The target was a winged helix-turn-helix transcriptional regulator from Clostridiales bacterium; the sequence shown may be one domain of it.

Target sequence: MSDRKNKYGTNVLDKNEHIPQRQEGNAEPKMTPIRMINEVSRLFWEVAHERYPNDMMQNSYRLILIQLAIREGRSQLELAQSTHLKPPTISVTLQKMEADGLVVRYIDRDDMRTTRVYLTEKGRDFNRRVQSVIKAVDEIATSGMTEEETETLYKILSKIRQNLTEAKSQ

Starting minibinder sequence: MSDVELSPEAKAGVEWAKKSAKQYRKNNPNASEDLIRAVINAMLRHELKDFGKTKEEIDELTEELFEKVMA

A model of the two together, with the target as the first chain:
């Protein structure tokens, strides 16, 4: 599938969006469930960006903020594990977030080799704004769906998730 | 002085937070007062996490420590 956003643009690797997957085979591509999921995800974030065009809305910031909102005081290693971001990415991202006043890093008194990460009030406020935008776009995306449709969608997506999770374990 | 009741273990944590915040200020001379408060608040939330303190109690201790750190 062609990616119009990247056709004449800058280096794709400099963007905060994922690189589109190449089509398989040598025939006209079929819309598969996974390709549809990827398209929906891309559109979701495009709509979210239109409503909140903020450079701090980048994926790594969002992932870290939500983990800290669930439980602050995690180490950088724990954040890498829960976000699935590589340790160098976590380190660089936390440095930027601290410079932006969103987080504070604190050396654990009982283990001086461990750095704990905490949200500032600004970080909590920003996360609430991000979550509000996500909620608003989710309501747009699911507009007109019945409860039965929503339940069926969760069931189908959960099965896909389980199949892929099991494939990784093997 | 805050009316927040502190066990000896909690007091040790508060003293560590005070020392850490003073060092942070030395290492970050251009930090705003609001940032210094955020640092102290985060350190107190960490040190007092197991002592049942409310947000209001932590905020009160933050202001007390802020005055000491800035003195």
């Amino acid at each position: 599938m062609s990616d119009r956003k990247n056709k004449y643009g800058t280096n794709v690797l400099d963007k905060n969006e994922h690189i589109p997957q190449r089509q398989e085979g040598n025939a006209e591509p079929k819309m598969t469930p996974i390709r549809m999921i990827n398209e929906v995800s891309r559109l979701f974030w495009e709509v979210a960006h239109e409503r909140y065009p903020n450079d701090m809305m980048q994926n790594s910031y969002r992932l870290i903020l939500i983990q800290l909102a669930i439980r602050e005081g995690r180490s950088q290693l724990e954040l890498a594990q829960s976000t699935h971001l590589k340790p160098p990415t976590i380190s660089v991202t936390l440095q930027k977030m601290e410079a932006d006043g969103l987080v504070v890093r604190y050396i654990d008194r009982d283990d001086m080799r461990t750095t704990r990460v905490y949200l500032t009030e600004k970080g909590r406020d920003f996360n609430r704004r991000v979550q509000s935008v996500i909620k608003a776009v989710d309501e747009i995306a699911t507009s007109g769906m019945t409860e039965e449709e929503t339940e069926t969608l969760y069931k189908i997506l959960s099965k896909i998730r389980q199949n892929l999770t099991e494939a990784k374990s093997q | 002085m805050s009316d927040v009741e502190l066990s000896p273990e909690a007091k040790a944590g508060v003293e560590w937070a005070k020392k850490s915040a003073k060092q942070y200020r030395k290492n970050n001379p251009n930090a705003s007062e609001d940032l210094i408060r955020a640092v102290i608040n985060a350190m107190l939330r960490h040190e007092l996490k197991d002592f049942g303190k409310t947000k209001e109690e932590i905020d009160e201790l933050t202001e007390e420590l802020f005055e000491k750190v800035m003195a």

All structures and binding effects described here were computed from models, and none has been tested by experiment.

Judged against the starting design, the first incumbent, p.Trp16Glu + p.Met43Tyr was predicted to confer far better binding to the target. Binder residue 16 lies in helix 1, where Trp16 had hydrogen-bonded to target Tyr106 and packed against target Tyr106, Arg109 and Met112. Glu16 kept only the packing on Arg109. In helix 2, Met43 had rested on target Tyr106, whereas Tyr43 covered both Val104 and Tyr106. Binder Ser20 gained a hydrogen bond to target Tyr106, and binder His46 lost its packing on target Arg116. The broader aromatic contact of Tyr43 may have contributed, but the two mutations were made together and their shares cannot be separated. The double mutant became the incumbent, carrying Glu16 and Tyr43 forward.

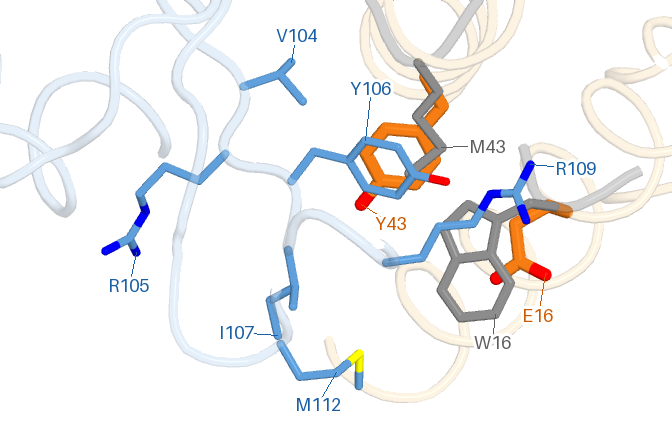
Close-up of p.Trp16Glu + p.Met43Tyr near target Val104, Arg105, Tyr106, Ile107, Arg109 and Met112, with the old side chains in gray, the new ones in orange and the target residues in blue. The close-ups each come from a single predicted structure, whose polar contacts are dashed; the text follows the consensus of the predictions, so the two can differ.

With the incumbent as the baseline, p.Ser20Ile was predicted to lower affinity for the target by a large margin. Ser20, in helix 1 of the binder, had hydrogen-bonded to target Tyr106 and packed against it. With Ile20 the model no longer placed the binder on the target with confidence, so no replacement contacts could be read. A plausible reason is that isoleucine is bulkier than serine and its side chain cannot form a hydrogen bond. Ser20 was retained.

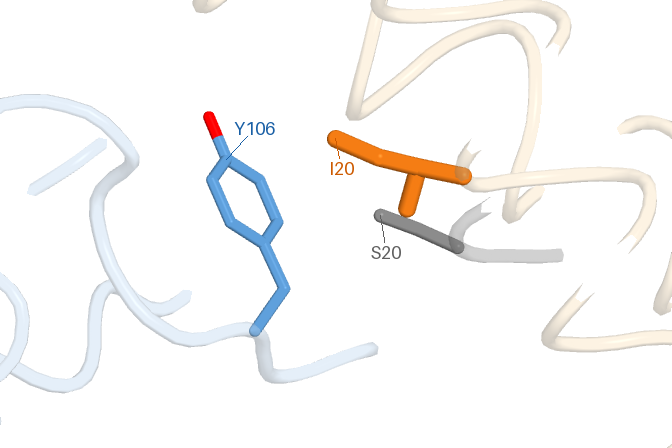
Close-up of p.Ser20Ile beside target Tyr106.

Model output for p.Glu16Lys + p.Ser20Asp: strongly impaired binding to the target. Both positions lie in helix 1 of the binder. Glu16 had packed on target Arg109; Lys16 instead hydrogen-bonded to target Tyr106 and brought a second positive charge close to Arg109. Asp20 preserved Ser20's hydrogen bond and packing with Tyr106 and added a salt bridge to Arg109. Meanwhile, binder Glu47 lost both its salt bridge to Arg109 and its packing there. The ionic partner of Arg109 had thus been exchanged rather than supplemented, which may be why the new bridge brought no benefit. The contacts do not account for the size of the predicted loss, nor do they divide it between the two mutations. The incumbent stood.

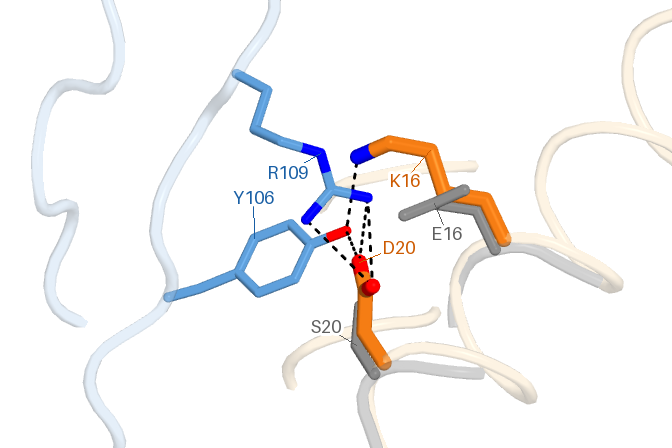
Close-up of p.Glu16Lys + p.Ser20Asp around target Tyr106 and Arg109.

In comparison to the incumbent, the binder carrying p.Ala17Leu + p.His46Met showed a large predicted loss of affinity for the target. Ala17, in helix 1, had made only marginal contact with target Tyr106. His46, in helix 2, had been more engaged, packing on target Tyr106 and Tyr118 and hydrogen-bonding to Tyr118. The mutant yielded no reliable placement, leaving its new contacts unknown. Methionine cannot replace histidine's polar ring, and losing that polarity may have mattered. The added bulk of Leu17 could also have contributed, and this mutant does not distinguish the two. Neither mutation was kept.

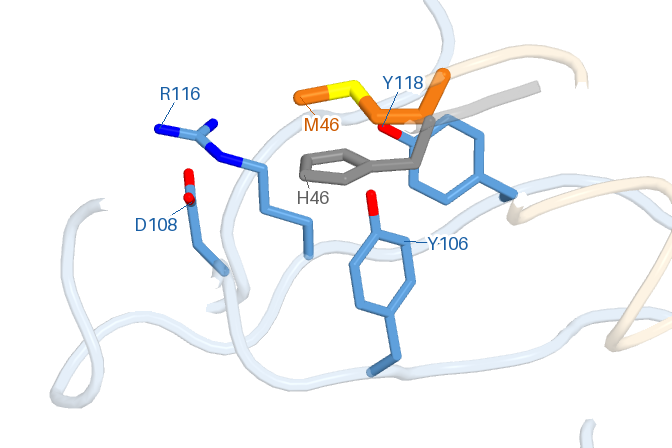
Close-up of p.His46Met near target Tyr106, Asp108, Arg116 and Tyr118.

The incumbent was next altered by p.Ser20Tyr + p.His46Val. Its predicted grip on the target was thereby greatly loosened. Ser20 had contributed a hydrogen bond and packing at target Tyr106, while His46 had packed on target Tyr106 and Tyr118 and hydrogen-bonded to the latter. No trustworthy bound arrangement emerged for the mutant. Tyrosine can still hydrogen-bond but is much larger than serine; valine is nonpolar and lacks histidine's ring. Either change might have disturbed the interface, and the pair does not show which one dominated. Ser20 and His46 both remained in the incumbent.

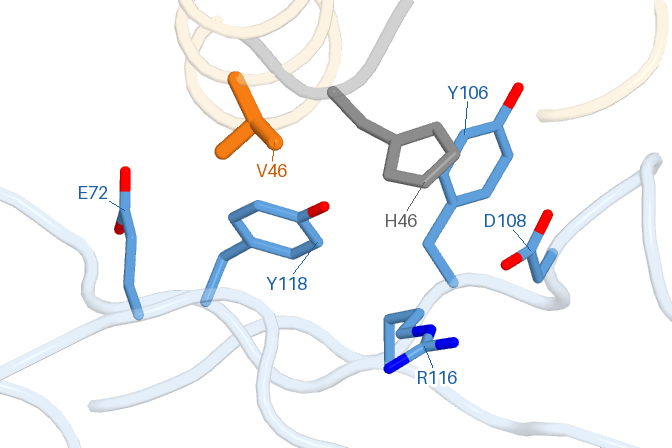
Close-up of p.His46Val, with the mutant laid onto the earlier design's pose, near target Glu72, Tyr106, Asp108, Arg116 and Tyr118.

Judged against the incumbent, p.Arg45Tyr was predicted to confer far weaker binding to the target. Arg45, in helix 2 of the binder, had formed a salt bridge with target Glu72, and its side chain had hydrogen-bonded to the backbone of target Leu119. It did so despite lying close to target Arg124, a residue of like charge. With Tyr45, the model could not settle on a bound pose. Tyrosine carries no positive charge to pair with Glu72, which probably accounts for at least part of the loss. Arg45 was retained.

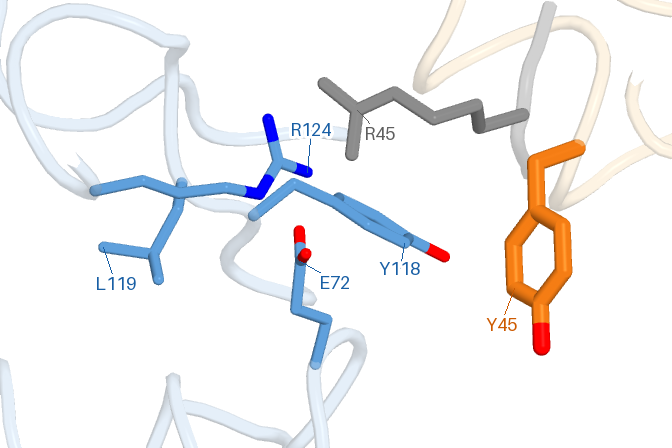
Close-up of p.Arg45Tyr near target Glu72, Tyr118, Leu119 and Arg124.

With the incumbent as the baseline, p.Arg45His was predicted to lower affinity for the target, again by a large margin. The contacts at stake were the same: the salt bridge to target Glu72 and the side-chain hydrogen bond to the backbone of target Leu119. The histidine mutant, too, lacked a dependable predicted pose. Histidine is shorter than arginine and mostly uncharged at neutral pH, so it was probably a poor substitute opposite Glu72. The incumbent was unchanged.

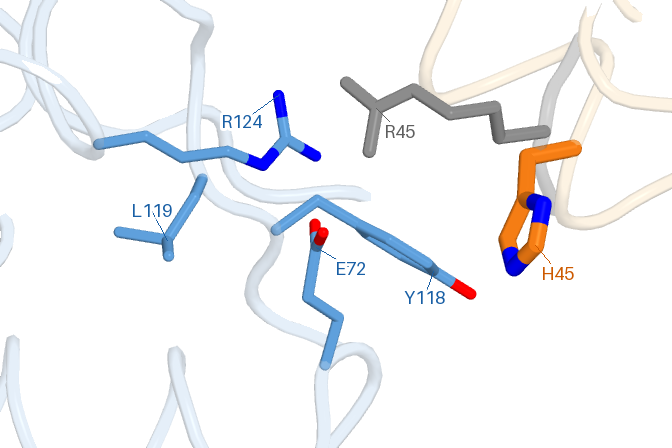
Close-up of p.Arg45His near target Glu72, Tyr118, Leu119 and Arg124.

Model output for p.Leu35Phe: improved binding to the target, by a clear but not dramatic margin. Residue 35 sits in helix 2 of the binder, where Leu35 had made only slight contact with target Glu98 and Gly101. Phe35 packed properly against both and also reached target Val104. The larger aromatic side chain probably filled space that leucine had left partly open. Because this mutation was made alone, the predicted gain can be assigned to it. Phe35 joined Glu16 and Tyr43 in the new incumbent.

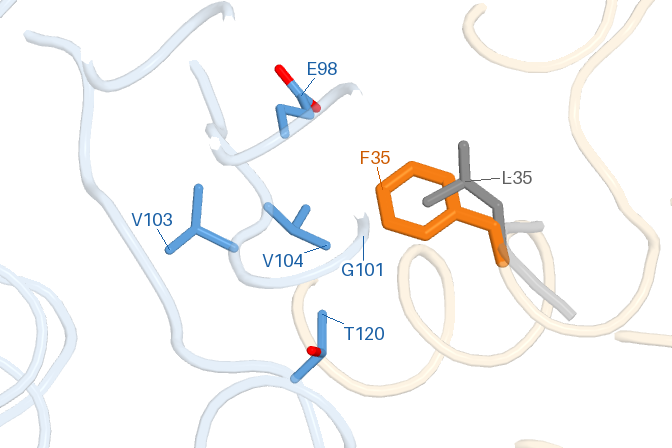
Close-up of p.Leu35Phe near target Glu98, Gly101, Val103, Val104 and Thr120.

In comparison to the incumbent, the binder carrying p.Glu47Arg showed a large predicted loss of affinity for the target. Glu47, in helix 2, had formed a salt bridge with target Arg109, packed on target Tyr106 and Arg109, and hydrogen-bonded to Tyr106. Arg47 kept only the hydrogen bond. Binder Ser20 also lost its hydrogen bond to, and packing on, Tyr106. The likely reason is electrostatic: the mutation replaced a negative charge that attracted Arg109 with a positive one that would repel it. Glu47 was retained.

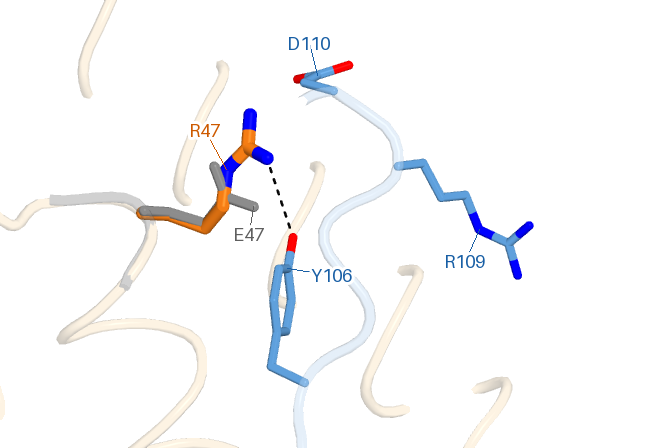
Close-up of p.Glu47Arg near target Tyr106, Arg109 and Asp110.

The incumbent was then altered by p.Glu16Arg. Its predicted grip on the target was thereby kept about as it was. Arg16 still packed on target Arg109, as Glu16 had, although the two positive charges now lay close together. Binder Glu47 lost its salt bridge to Arg109 in the process. These changes would suggest some cost, yet almost none was predicted, and the contacts do not explain why. Position 16 may simply be tolerant of either charge in this setting. With no advantage to justify a change, Glu16 stayed in the incumbent.

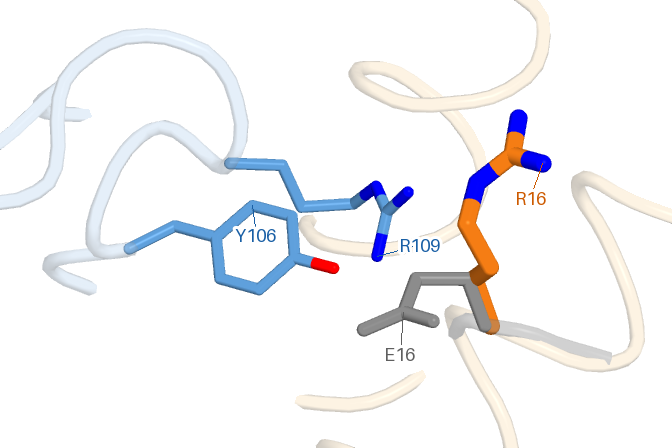
Close-up of p.Glu16Arg near target Tyr106 and Arg109.

Judged against the incumbent, p.Ser20Tyr was predicted to confer far weaker binding to the target. Here the mutation stood alone, without any change at His46. Ser20 had packed on target Tyr106 and hydrogen-bonded to it; once Tyr20 was introduced, the bound pose could not be modeled with confidence. Since tyrosine retains a hydroxyl group, loss of polarity is an unlikely explanation. Its much greater size is the more plausible one. Ser20 was kept.

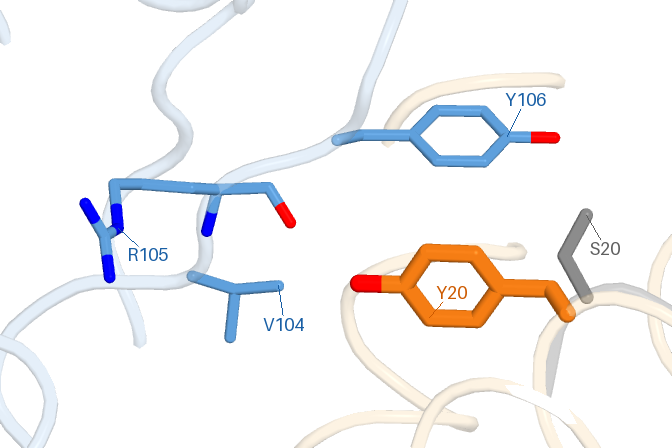
Close-up of p.Ser20Tyr, with the mutant laid onto the earlier design's pose, near target Val104, Arg105 and Tyr106.

With the incumbent as the baseline, p.Tyr43Lys + p.Glu47Arg was predicted to lower affinity for the target severely. In helix 2 of the binder, Tyr43 had packed on target Val104 and Tyr106. Glu47 had supplied the salt bridge to target Arg109, along with a hydrogen bond to Tyr106 and packing on both residues. The double mutant gave no clear binding mode. It replaced an aromatic ring and a negative charge with two positive charges, a poor match for a surface containing Arg109. p.Glu47Arg had already been predicted to be costly by itself, so the separate effect of Lys43 remains unknown. Both original residues stayed.

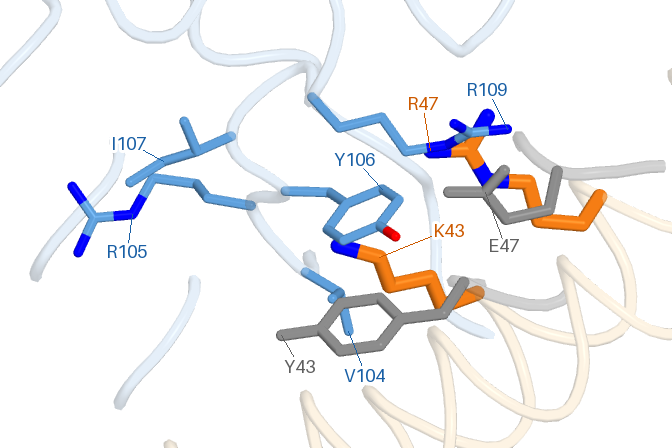
Close-up of p.Tyr43Lys + p.Glu47Arg, with the mutant laid onto the earlier design's pose, near target Val104, Arg105, Tyr106, Ile107 and Arg109.

Model output for p.Tyr24Phe + p.Ala38Ile: severely impaired binding to the target. Tyr24, in helix 1 of the binder, had only grazed target Glu98. Ala38, in helix 2, had packed on target Thr120. Confidence in the bound pose was lost with the mutant. Isoleucine is considerably larger than alanine and may have been too bulky beside Thr120, whereas phenylalanine differs from tyrosine only by the missing hydroxyl. That makes position 38 the likelier source of trouble, but the pairing leaves this unproven. The incumbent kept Tyr24 and Ala38.

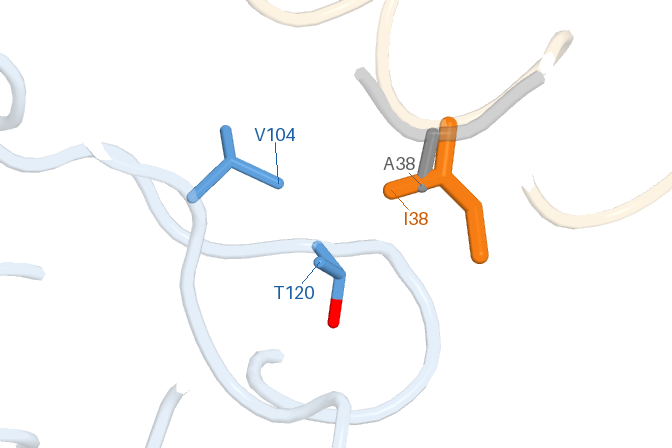
Close-up of p.Ala38Ile near target Val104 and Thr120.

In comparison to the incumbent, the binder carrying p.Ala42Met showed a large predicted loss of affinity for the target. Ala42, in helix 2, had packed on target Val104 and Tyr118. Met42 left the model without a convincing pose. Methionine is nonpolar, like alanine, but far longer, so size rather than polarity is the probable problem at this close contact. As a single mutation, it ties the predicted loss to position 42. Ala42 was retained.

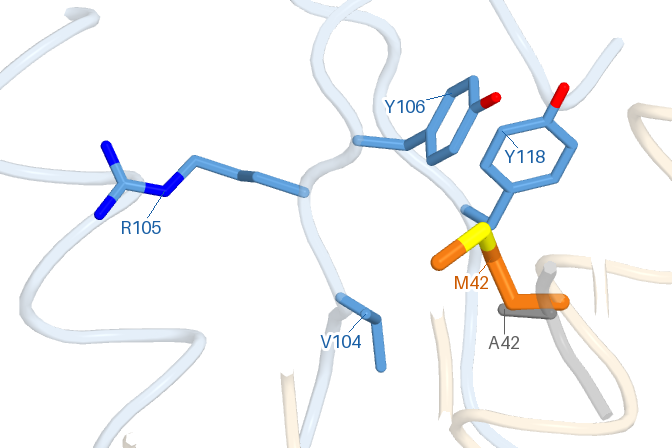
Close-up of p.Ala42Met near target Val104, Arg105, Tyr106 and Tyr118.

The incumbent was also altered by p.Ser20Tyr + p.Arg45Leu. Its predicted grip on the target was thereby greatly loosened. This time the mutant's contacts could be read. Tyr20 still packed on target Tyr106 but lacked Ser20's hydrogen bond. Leu45 packed on target Tyr118, while Arg45's salt bridge to target Glu72 and hydrogen bond to the Leu119 backbone were gone. Elsewhere, binder Lys55 gained a salt bridge with target Glu121, but Phe35 lost its packing on Glu98, Tyr43 on Val104 and Glu47 on Tyr106. Leucine's lack of charge plausibly explains the lost ionic contact, though the overall deficit belongs to the pair. Neither mutation was adopted.

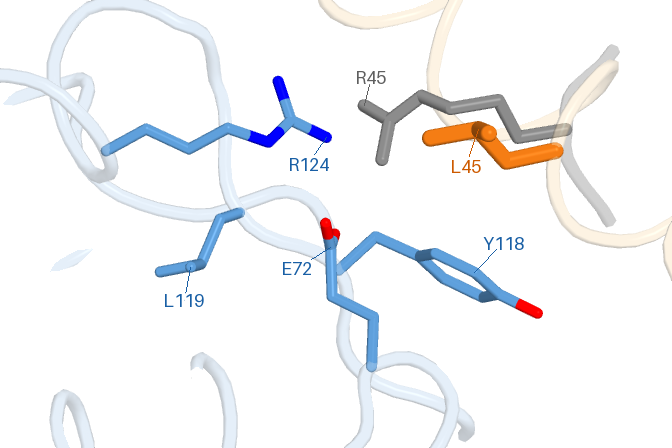
Close-up of p.Arg45Leu near target Glu72, Tyr118, Leu119 and Arg124.

Judged against the incumbent, p.Glu47Trp was predicted to confer far weaker binding to the target. Glu47 had combined a salt bridge to target Arg109 with packing on Arg109 and Tyr106 and a hydrogen bond to Tyr106. For Trp47, the modeled complex was too uncertain to interpret. Tryptophan is aromatic but uncharged, so it could not have preserved the ionic contact with Arg109, a likely contributor to the loss. Glu47 remained.

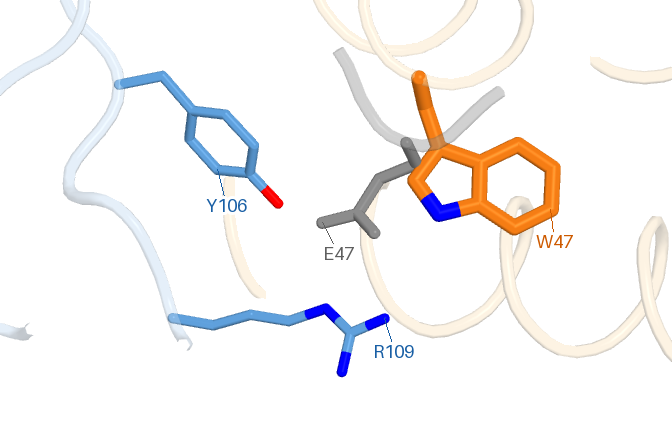
Close-up of p.Glu47Trp, with the mutant laid onto the earlier design's pose, near target Tyr106 and Arg109.

With the incumbent as the baseline, p.Ala38Phe + p.Arg45His was predicted to lower affinity for the target by a large margin. Ala38 had packed on target Thr120, and Arg45 had bridged to target Glu72 and hydrogen-bonded to the Leu119 backbone. The double mutant could not be docked convincingly. p.Arg45His had been predicted to be damaging by itself before Phe35 was introduced, so the loss of arginine's charge offers a sufficient explanation. Any added penalty from the bulk of Phe38 cannot be isolated. The incumbent was left as it stood.

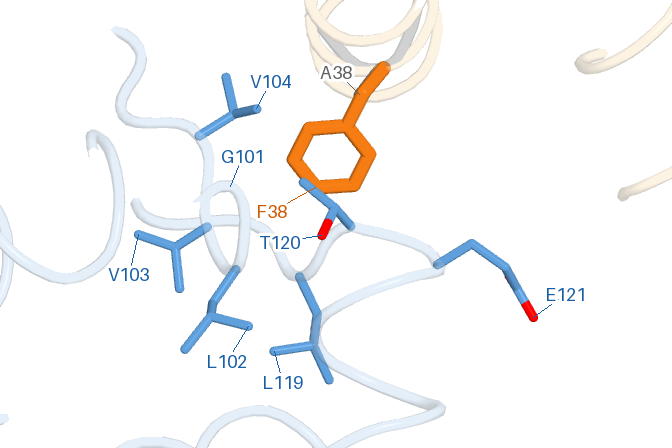
Close-up of p.Ala38Phe, with the mutant laid onto the earlier design's pose, near target Gly101, Leu102, Val103, Val104, Leu119, Thr120 and Glu121.

The best design overall was therefore the starting binder with p.Trp16Glu + p.Leu35Phe + p.Met43Tyr, predicted to bind far better than the original.

Final minibinder sequence: MSDVELSPEAKAGVEEAKKSAKQYRKNNPNASEDFIRAVINAYLRHELKDFGKTKEEIDELTEELFEKVMA

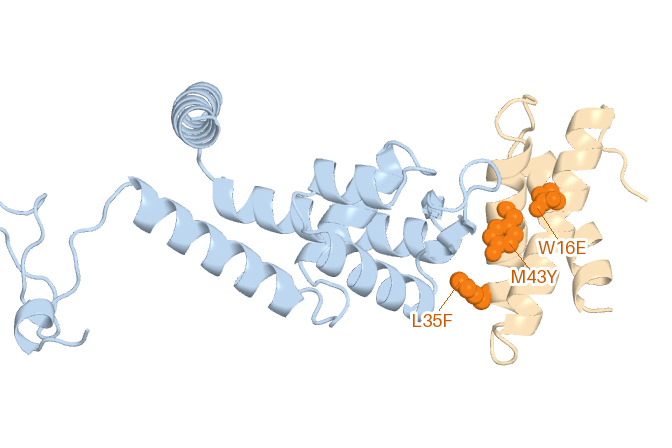
The whole final complex, with the target in pale blue, the binder in pale orange and the side chains that differ from the start shown as orange spheres.

For this target, the predictions favor a binder whose second helix carries most of the interface. Position 45 calls for arginine, facing target Glu72 and the Leu119 backbone; tyrosine and histidine each failed there alone in the models. Position 47 calls for glutamate opposite target Arg109, not arginine or tryptophan. Phenylalanine at 35 is favored for its packing around Glu98, Gly101 and Val104. Tyrosine at 43 suits Val104 and Tyr106, although its benefit was only ever seen together with the change at 16. Position 42 should stay small, as alanine, and position 38 probably should too, though its larger replacements were tested only in pairs. Histidine at 46 is best kept for its contacts with Tyr106 and Tyr118, with the same reservation. In helix 1, position 20 favors serine, small and able to hydrogen-bond to Tyr106; isoleucine and tyrosine were each predicted to be costly alone. Position 16 is more forgiving, accepting glutamate or arginine about equally. Above all, the predictions advise against adding bulk at the tight helix contacts and against removing the charges that pair with Glu72 and Arg109.